# Reading a Mixed Surface: A Nanobody Against the Phage Baseplate Protein gp18

The target was the cyanophage baseplate plug protein gp18 of Pam3, possibly a single domain of it. The binder was a nanobody, a small single-domain antibody.

The site posed a chemical problem because it was so mixed. Its strands offered greasy residues (Met1, Val2, Tyr78, Val80, Leu101, Val103) alongside the charged Lys4 and Glu99. Its loops offered small or polar residues (Gly62, His63, Gly83, Ser85, Gln89) and the acidic Glu88. A good binder had to cover the greasy patches without leaving the polar groups unsatisfied.

Target: MVNKINLTSIIDQTFSMTISWEDKNRSFTIHQSWNEEAEYWTIDLYDGNYRPLIMGIPLLCGHDLLEQYQYMQIGSLYIVNTGDSSIEQPSLMDIGNFELLWVTE

Starting nanobody: QVQLQESGGGLVQAGGSLRLSCAASGSLSSIYLVGWYRQAPGKQRELVAVIINGKPNYADSVKGRFTISRDNAKNTVYLQMDSLRPEDTAVYYCNAQGGRGVPAAYWGQGTQVTVSS

The predicted pose of the binder on its target:
Amino acid sequence: MVNKINLTSIIDQTFSMTISWEDKNRSFTIHQSWNEEAEYWTIDLYDGNYRPLIMGIPLLCGHDLLEQYQYMQIGSLYIVNTGDSSIEQPSLMDIGNFELLWVTE
Amino acid sequence: QVQLQESGGGLVQAGGSLRLSCAASGSLSSIYLVGWYRQAPGKQRELVAVIINGKPNYADSVKGRFTISRDNAKNTVYLQMDSLRPEDTAVYYCNAQGGRGVPAAYWGQGTQVTVSS
């Protein structure tokens, strides 16, 4: 199953969602921030009780953001360009042209 | 560069079936994600189904009714749509995403699917 998560241009935004997973609903919280020095967006992932799971995930297209965390069994995460095809990676002004796909099974 | 062209849309009665095709021109060797989005009038474009590294994934609204597949020999992605409902009426778009070395997105022009009650 794949869930689409919309992103906003708000720096240091925290938001929660519920992901359906077969027999259960699972809640997560995401904190989104901009790394000014490295010039890319990052997210911190928390569980439904706001306990940290993974901190500082770079939002970069082209691979599973959770590739090295598959042992945690929380699925796979991709950021994809849904807008202008000339934009390779999310920047500060164009994050709204990208969306986050959370793949669960 | 990759160019995508959808076909197979049309008018169909509720409960019927359609198969959409997305023919790609150019190399898909760097593409790790191909799939289908749809957009109904007055609504945001929504994800329908994707193949990520060869594995099909579906939005909850179409799971069990739609099947995505890929024919590598024909360089074509298919969406088999069964048990169609009026709410499936939309323009359907093919999409492909490049991997880490070529992280570009490609879109087709769209094909109209209309499901009458």
């Amino acid at each position: 199953m794949v869930n689409k998560i919309n992103l906003t241009s708000i720096i240091d935004q925290t938001f929660s969602m519920t992901i359906s997973w077969e027999d259960k609903n699972r809640s997560f919280t995401i904190h989104q921030s901009w790394n000014e020095e490295a010039e890319y967006w990052t997210i911190d992932l928390y569980d439904g009780n706001y306990r940290p799971l993974i901190m500082g995930i770079p939002l970069l297209c082209g691979h599973d953001l959770l590739e090295q965390y598959q042992y945690m069994q929380i699925g796979s995460l991709y950021i994809v360009n849904t807008g202008d095809s000339s934009i390779e990676q999310p920047s500060l002004m164009d994050i709204g042209n990208f969306e986050l796909l959370w793949v669960t099974e | 560069q990759v160019q995508l062209q959808e076909s197979g849309g049309g008018l169909v009665q509720a409960g019927g079936s359609l198969r959409l095709s997305c023919a790609a021109s150019g190399s898909l060797s760097s593409i790790y994600l191909v799939g289908w989005y749809r957009q109904a009038p007055g609504k945001q474009r929504e994800l329908v189904a994707v193949i990520i590294n060869g594995k099909p994934n579906y939005a909850d609204s179409v799971k069990g009714r739609f099947t995505i597949s890929r024919d590598n020999a024909k360089n074509t992605v298919y969406l088999q749509m069964d048990s169609l409902r009026p709410e499936d009426t939309a323009v359907y778009y093919c999409n492909a995403q490049g991997g880490r070395g070529v992280p570009a997105a490609y879109w087709g022009q769209g094909t109209q699917v209309t499901v009458s009650s």

Residues were numbered sequentially along each chain, not by an antibody scheme. Every structure and every binding effect described here was computed; none was measured in a laboratory.

In the starting model, the binder's Tyr32 (CDR1) lay against target Gly62 and Tyr78, and its Ile52 (CDR2) also covered Tyr78. Binder Asn57 and Leu47 met target Val2. In CDR3, Gln97 reached target Val80 and Asn81, while Arg100 engaged His63.

Each round tested a mutation, or several together, on the best design so far. A useful exercise is to stop at each heading and guess the result.

## 1. Gly99Ser + Arg100Leu + Ala105Thr

The short version for Gly99Ser + Arg100Leu + Ala105Thr: likely better binding. All three CDR3 mutations were carried forward.

Before the change, binder Arg100 hydrogen-bonded to target His63 and lay against it. Leu100 gave up that side-chain bond but contacted both Gly62 and His63, with a backbone-to-backbone hydrogen bond to Gly62. At position 105, Ala had only touched target Asn81; Thr kept that contact, reached Ser85, and added a side-chain hydrogen bond to the backbone of Asn81. Residue 99 grazed target Gly62 both before and after. The extra polar bond from Thr may have helped, but this round could not divide the credit among the three.

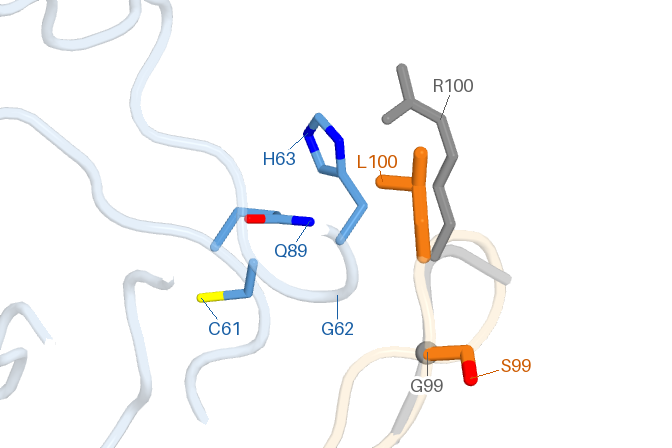
Close-up of Arg100Leu and Gly99Ser, with the old side chains in gray, the new ones in orange, and target residues Cys61, Gly62, His63 and Gln89 in blue. Throughout, dashed lines are the polar contacts of just the one model drawn; the description keeps to bonds found in a majority of the models.

## 2. Gln97Ser + Ser99His + Pro103Leu

Carrying Gln97Ser + Ser99His + Pro103Leu, the binder was predicted to form a far weaker interaction with the target than the best design so far. None of the three was kept.

In the best design, Gln97 lay against target Val80 and hydrogen-bonded to the backbone of Asn81, Ser99 grazed Gly62, and Pro103 covered Glu88 and Gln89. With the mutations, the modelling gave no trustworthy placement of the binder, so no new contacts could be read. Ser is shorter than Gln and might not have spanned the same distance, but three simultaneous changes left the cause open.

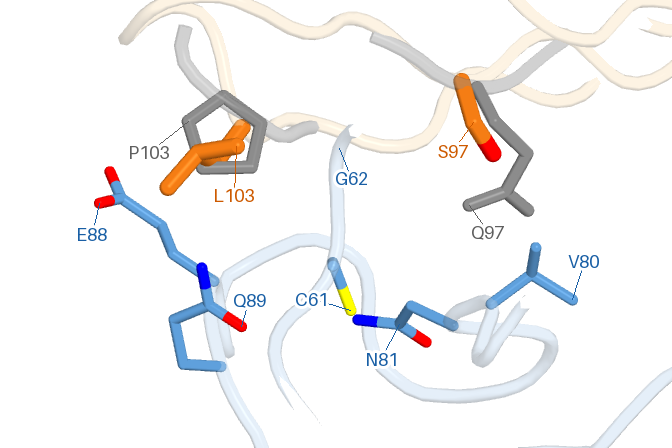
Close-up of Pro103Leu and Gln97Ser, with target residues Cys61, Gly62, Val80, Asn81, Glu88 and Gln89.

## 3. Pro103Lys

Scored Pro103Lys. Predicted verdict: loss. Pro103 stayed in the design.

This was a single mutation, so the result belonged to position 103. Pro had rested on target Glu88 and Gln89, whereas Lys only grazed Glu88. Nearby, binder Leu100 also lost its contact with target His63. Lys and Glu carry opposite charges, which might have suggested an attraction, yet no salt bridge appeared in the model. The likeliest reading is that the lost packing was not repaid.

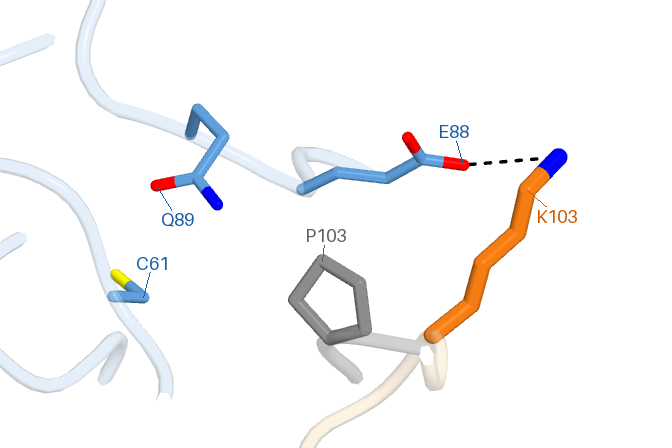
Close-up of Pro103Lys, with target residues Cys61, Glu88 and Gln89.

## 4. Thr105Ala

The short version for Thr105Ala: likely worse binding. Thr105 was retained.

This mutation undid one part of round 1 and so tested that part alone. Thr had hydrogen-bonded to the backbone of target Asn81 and touched both Asn81 and Ser85. Ala kept only the contact with Asn81, and binder Leu100 again lost its hold on His63. Ala has no polar side-chain group, so the missing hydrogen bond plausibly accounted for part of the loss.

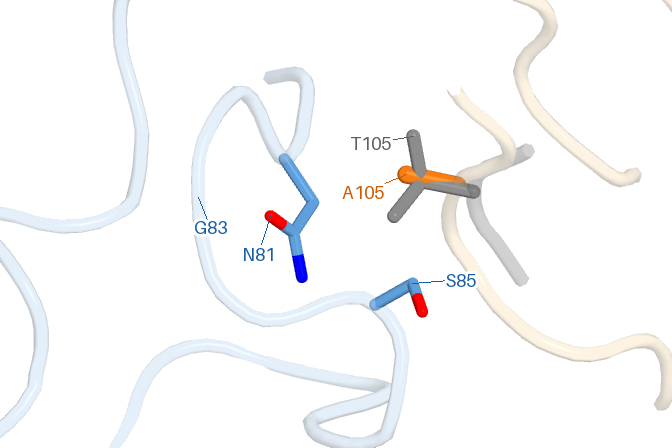
Close-up of Thr105Ala, with target residues Asn81, Gly83 and Ser85.

## 5. Thr105Lys

Carrying Thr105Lys, the binder was predicted to form a far weaker interaction with the target than the best design so far. Thr105 remained.

Thr is small and polar; Lys is long and positively charged. The model could not place the mutated binder reliably, so it showed no replacement for Thr's contacts with target Asn81 and Ser85. Lys may simply have been too large, or its charge poorly matched, for a spot where a compact side chain had fitted.

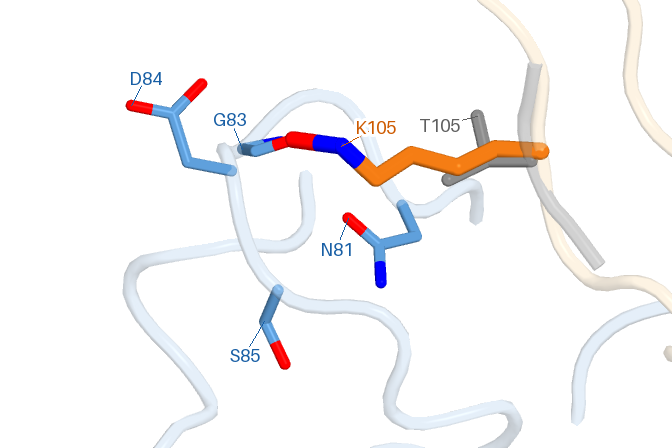
Close-up of Thr105Lys, with target residues Asn81, Gly83, Asp84 and Ser85.

## 6. Tyr32Val + Asn53Asp + Pro103Leu

Scored Tyr32Val + Asn53Asp + Pro103Leu. Predicted verdict: a large loss. The best design so far was unchanged.

Three separate regions were altered at once. Tyr32 had covered target Gly62 and Tyr78, Asn53 had lightly touched Tyr78, and Pro103 had rested on Glu88 and Gln89. No dependable pose came out of the modelling, so there were no new contacts to compare. Val lacks the aromatic ring of Tyr, which may have cost contact with target Tyr78, but the round did not isolate that effect.

## 7. Asn57Ala

The short version for Asn57Ala: likely better binding. The mutation was carried forward, joining Ser99, Leu100 and Thr105.

Position 57 sits in CDR2, opposite target Val2. Asn had lain against Val2, and Ala did the same, so the listed contacts did not explain the gain. One plausible inference is that Ala, being nonpolar, suited a greasy neighbour better than Asn, whose polar group had no recorded hydrogen-bonding partner on the target.

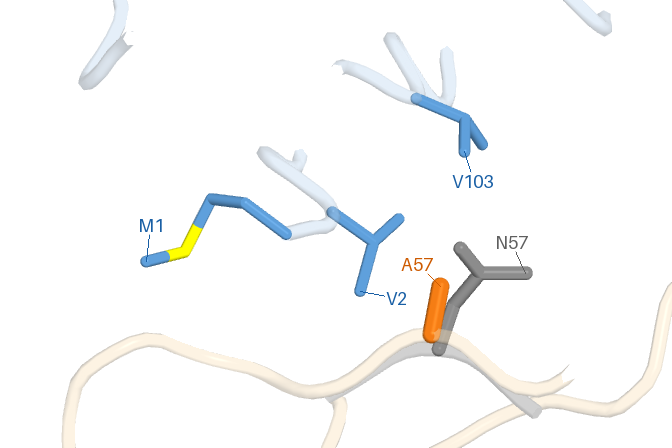
Close-up of Asn57Ala, with target residues Met1, Val2 and Val103.

## 8. Ser99Gly + Leu100Arg + Thr105Phe

Carrying Ser99Gly + Leu100Arg + Thr105Phe, the binder was predicted to form a far weaker interaction with the target than the best design so far. All three were dropped.

Two of these mutations restored starting residues. Arg100 now only grazed target Cys61, Gly62, His63 and Gln89, where Leu100 had made firmer contact with Gly62 and His63. Phe105 touched Asn81, Gly83 and Ser85 but lost Thr's hydrogen bond to the Asn81 backbone. Elsewhere, binder Trp107 gained a hydrogen bond to the backbone of Gly83, while binder Tyr37 lost its bond to Glu99. Phe cannot form a side-chain hydrogen bond like Thr's, which may have contributed, though the three effects could not be separated.

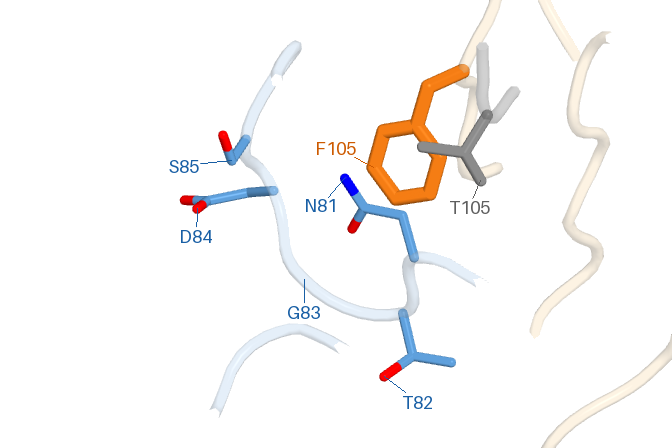
Close-up of Thr105Phe, with target residues Asn81, Thr82, Gly83, Asp84 and Ser85.

## 9. Leu33Met + Val50Pro + Tyr58Asn

Scored Leu33Met + Val50Pro + Tyr58Asn. Predicted verdict: neutral. The mutations were not adopted.

Met33 made fuller contact than Leu33 had, reaching target Tyr78, Val80 and Leu101. Pro50 still lay against Val2, and Asn58 kept the backbone-to-backbone hydrogen bond with Val2, a bond that does not use the side chain. Binder Lys63 gained a salt bridge with target Asp23 and a contact with Met1. Against that, binder Arg45 lost hydrogen bonds to Lys4 and to the backbone of Thr82. Gains and losses may have offset each other, and individual effects could have been hidden in the total.

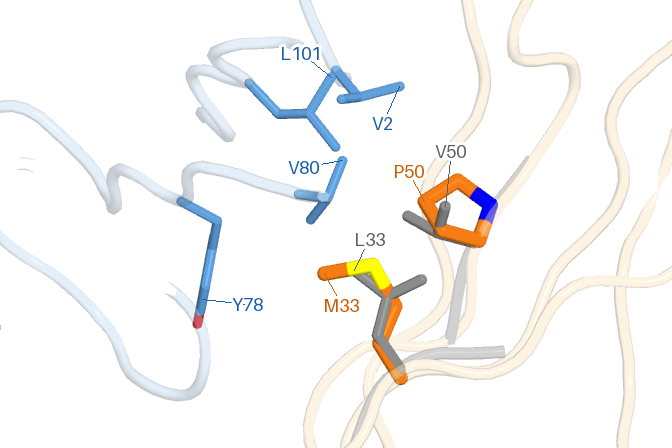
Close-up of Leu33Met and Val50Pro, with target residues Val2, Tyr78, Val80 and Leu101.

## 10. Thr105Asn

The short version for Thr105Asn: likely far worse binding. Thr105 was kept.

Asn is polar, like Thr, and it did form hydrogen bonds: one to target Asn81 and one to the backbone of Gly83. It lost Thr's bond to the Asn81 backbone and the contact with Ser85. Elsewhere, binder Val50 came away from Val2 and Pro103 from Gln89. Counting hydrogen bonds would not have predicted this result. The larger Asn may have disturbed the surrounding fit.

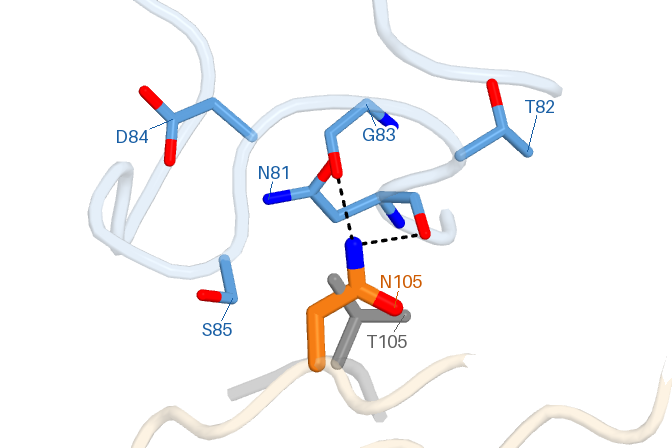
Close-up of Thr105Asn, with target residues Asn81, Thr82, Gly83, Asp84 and Ser85.

## 11. Gln97Gly

Carrying Gln97Gly, the binder was predicted to form a far weaker interaction with the target than the best design so far. Gln97 stayed.

Gln97 had done two jobs: it lay against target Val80 and hydrogen-bonded to the backbone of Asn81. Gly, with no side chain beyond a hydrogen, held no steady contact. Binder Leu33 moved onto Val80 and Trp107 bonded to the backbone of Thr82, but Tyr37, Leu100 and Pro103 each lost a contact. The loss of Gln's side chain was the natural explanation.

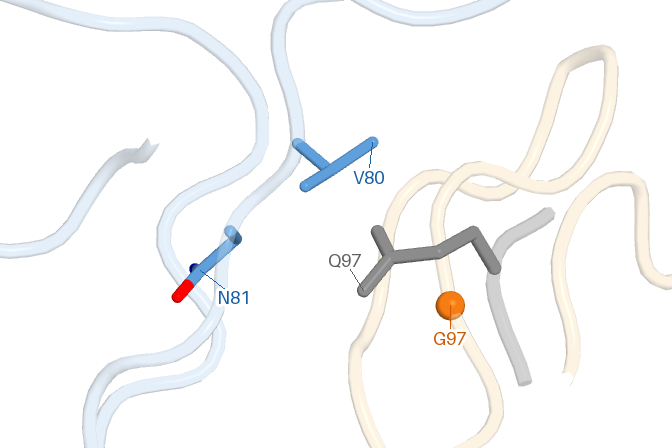
Close-up of Gln97Gly, with target residues Val80 and Asn81.

## 12. Ile52Leu

Scored Ile52Leu. Predicted verdict: a large loss. Ile52 remained in CDR2.

Ile and Leu are both greasy and have the same number of atoms; they differ in where the side chain branches. Ile52 had lain against target Tyr78. With Leu, the modelling yielded no reliable pose, so the contacts could not show what went wrong. Side-chain shape is a possible cause, since greasiness barely changed.

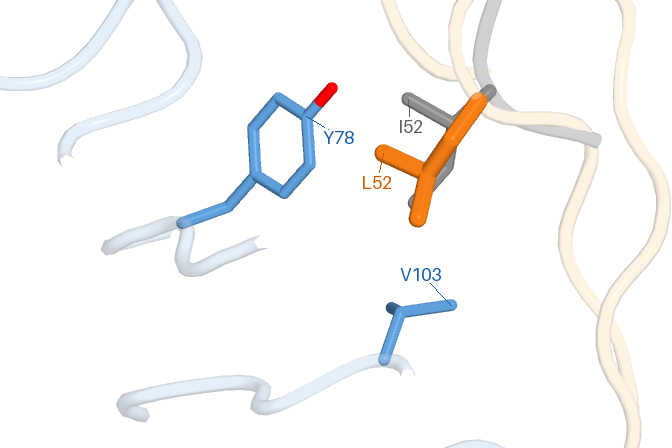
Close-up of Ile52Leu, with target residues Tyr78 and Val103.

## 13. Ala57Asn + Ser99Ala + Thr105Ala

The short version for Ala57Asn + Ser99Ala + Thr105Ala: likely far worse binding. The best design so far stood.

Asn57 touched target Val2 and also Val103, one more neighbour than Ala57 had. Ala99 grazed Gly62 just as Ser99 had. Ala105 still met Asn81 and Ser85 but lacked the hydrogen bond to the Asn81 backbone. That missing bond may have contributed, consistent with round 4, but the combination assigned no blame to any one mutation.

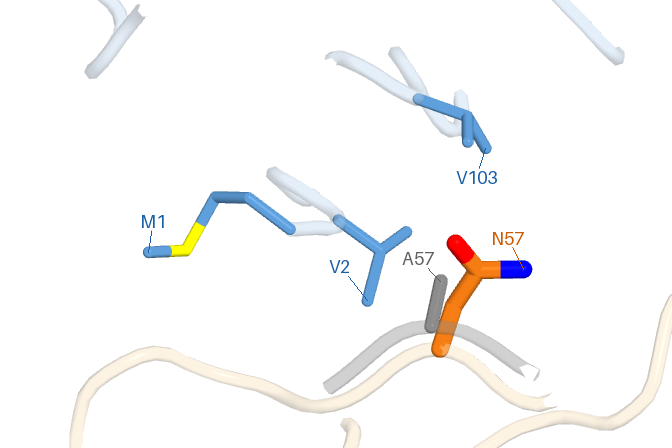
Close-up of Ala57Asn, with target residues Met1, Val2 and Val103.

## 14. Tyr32Phe + Ser99Ala + Thr105Asn

Carrying Tyr32Phe + Ser99Ala + Thr105Asn, the binder was predicted to form a weaker interaction with the target than the best design so far. None was carried forward.

Phe32 kept the aromatic ring and touched target Gly62, His63 and Tyr78. Ala99 still only grazed Gly62. Asn105 exchanged the bond to the Asn81 backbone for one to the backbone of Gly83. Farther away, binder Tyr37 lost its bond to Glu99, and Arg45 lost its bonds to Lys4 and the Thr82 backbone. Those lost polar contacts may have outweighed the new greasy ones, including Leu33 on Val80 and Ala57 on Val103.

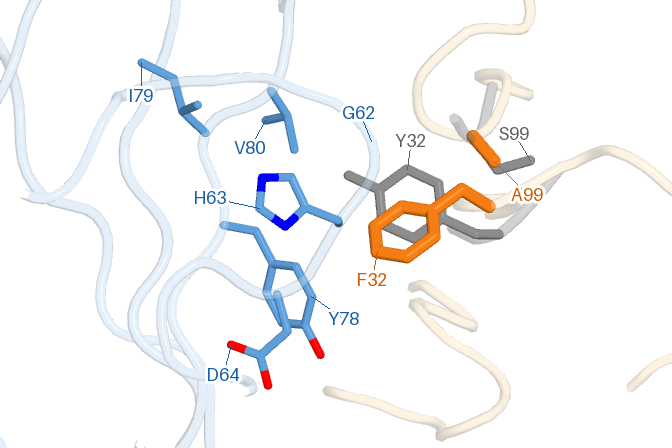
Close-up of Tyr32Phe and Ser99Ala, with target residues Gly62, His63, Asp64, Tyr78, Ile79 and Val80.

## 15. Tyr32Ser + Tyr58Pro + Pro103Phe

Scored Tyr32Ser + Tyr58Pro + Pro103Phe. Predicted verdict: a large loss. The original residues were retained.

Phe103 spread over target Cys61, Val80, Asn81 and Glu88, more neighbours than Pro103 had touched. Pro58 kept its backbone-to-backbone bond with Val2, and binder Lys63 gained a salt bridge with Asp23. But Ser32 held no steady contact, and Leu100 left both Gly62 and His63. Small, polar Ser could not replace Tyr's aromatic surface, a likely but unproven part of the loss.

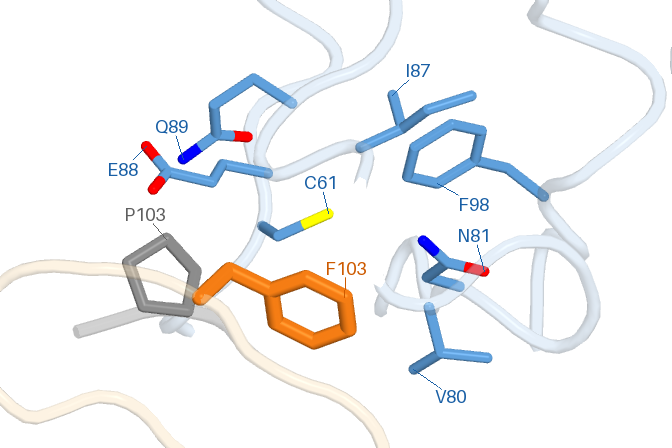
Close-up of Pro103Phe, with target residues Cys61, Val80, Asn81, Ile87, Glu88, Gln89 and Phe98.

## 16. Tyr32Arg + Ala57Ile + Thr105Asp

The short version for Tyr32Arg + Ala57Ile + Thr105Asp: likely far worse binding. All three were set aside.

The mutations put a positive charge at 32, a bulkier greasy group at 57 and a negative charge at 105. The model offered no firm pose, so the fate of Tyr32's contacts with target Gly62 and Tyr78, Ala57's with Val2, and Thr105's with Asn81 and Ser85 was unknown. New charges at two contact positions may have been costly, but the round did not separate them from the added bulk.

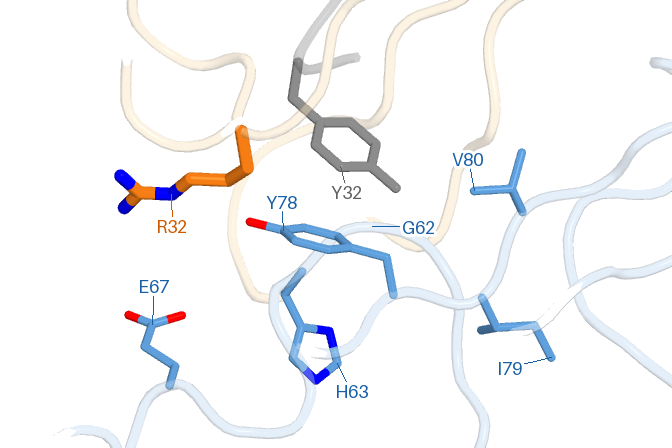
Close-up of Tyr32Arg, with target residues Gly62, His63, Glu67, Tyr78, Ile79 and Val80.

## 17. Tyr32Lys

Carrying Tyr32Lys, the binder was predicted to form a far weaker interaction with the target than the best design so far. Tyr32 stayed in place.

Here position 32 was tested alone. Tyr had covered target Gly62 and Tyr78 with an aromatic side chain; Lys offered a flexible, charged one. No reliable pose emerged, so the new contacts were unknown. Losing the aromatic ring beside Tyr78 was a reasonable explanation.

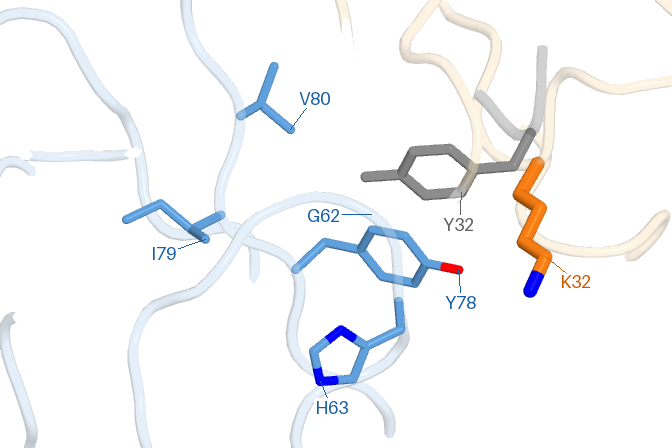
Close-up of Tyr32Lys, with target residues Gly62, His63, Tyr78, Ile79 and Val80.

## 18. Leu100Val

Scored Leu100Val. Predicted verdict: neutral. Leu100 was kept.

The similar outcome concealed a different set of contacts. Leu100 had lain against target Gly62 and His63, while Val100 merely grazed Glu88. Pro103 lost Glu88 and Gln89, and Tyr37 lost Thr82. In compensation, the backbone of binder Gly101 hydrogen-bonded to Glu88, Val102 met Ser86, and Ala104 formed a backbone-to-backbone bond with Ser85. These new contacts may have balanced the lost ones.

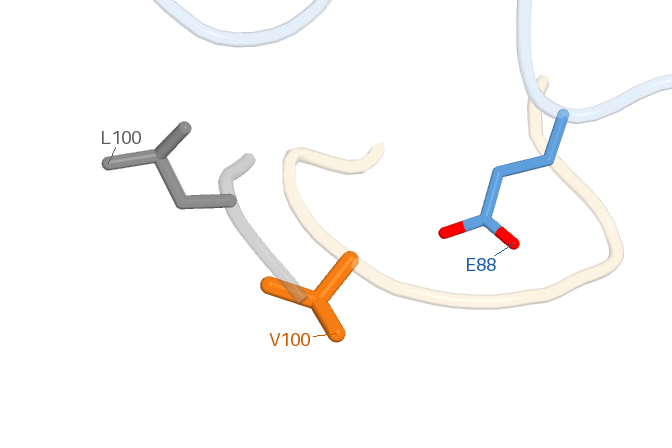
Close-up of Leu100Val, with the old binder laid onto the new pose and target residue Glu88.

## 19. Asn53Trp

The short version for Asn53Trp: likely better binding. Trp53 was carried forward.

Asn53, in CDR2, had grazed target Tyr78. Trp53 grazed both Tyr78 and Gly62, while binder Tyr37 lost its contact with Thr82. These light touches did not fully explain the gain. Trp's large aromatic surface may have suited the neighbourhood of Tyr78, but that remained an inference.

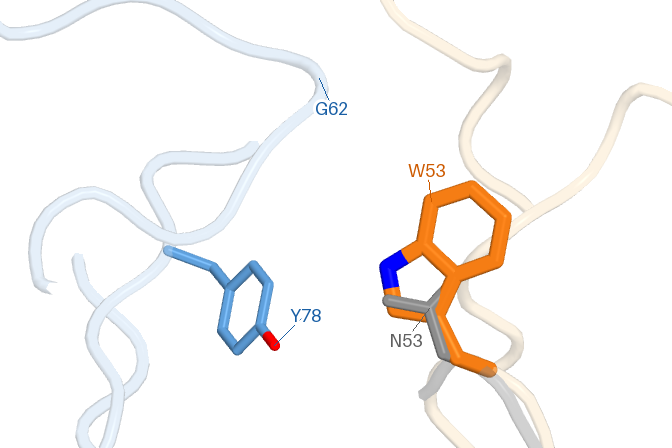
Close-up of Asn53Trp, with target residues Gly62 and Tyr78.

## The final design

The best design overall was the one from round 19, carrying Asn53Trp + Asn57Ala + Gly99Ser + Arg100Leu + Ala105Thr. It was predicted to bind far better than the starting nanobody, with a confidently modelled interface.

Final nanobody: QVQLQESGGGLVQAGGSLRLSCAASGSLSSIYLVGWYRQAPGKQRELVAVIIWGKPAYADSVKGRFTISRDNAKNTVYLQMDSLRPEDTAVYYCNAQGSLGVPATYWGQGTQVTVSS

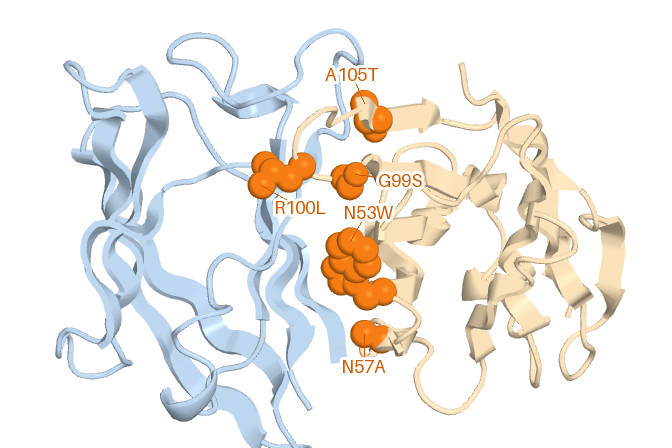
The whole final complex, with the target in pale blue, the binder in pale orange, and the side chains that differ from the start as orange spheres.

## What this target wants from a binder

The predictions favor an aromatic Tyr at binder position 32, over target Gly62 and Tyr78. Lys alone was strongly unfavorable there; Val, Ser, Arg and Phe appeared only in losing combinations. Beside it, Ile52 is worth keeping, since even Leu was costly. Trp53 is favored, though its contacts leave the reason uncertain.

Opposite target Val2, position 57 favors small, nonpolar Ala over Asn. Bulkier Ile was tried only in company, so its own effect is unknown.

In CDR3, position 97 calls for Gln, which can both touch Val80 and hydrogen-bond to the Asn81 backbone. Position 105 calls for Thr, compact and able to hydrogen-bond: Ala, Lys and Asn each did worse alone. Phe and Asp also lost, but only within combinations. Position 103 favors Pro over Lys, while Leu and Phe there were never isolated.

Position 100 tolerates either Leu or Val. Arg is less certain, because it was exchanged only alongside other mutations. The role of Ser99 is likewise unresolved, as are the separate effects of changes at 33, 50 and 58.

The broader advice is to avoid placing Lys at 32, 103 or 105, and not to judge a mutation by its number of contacts alone. At this site, the predictions favor side chains that fit their neighbours while preserving the polar bonds around them.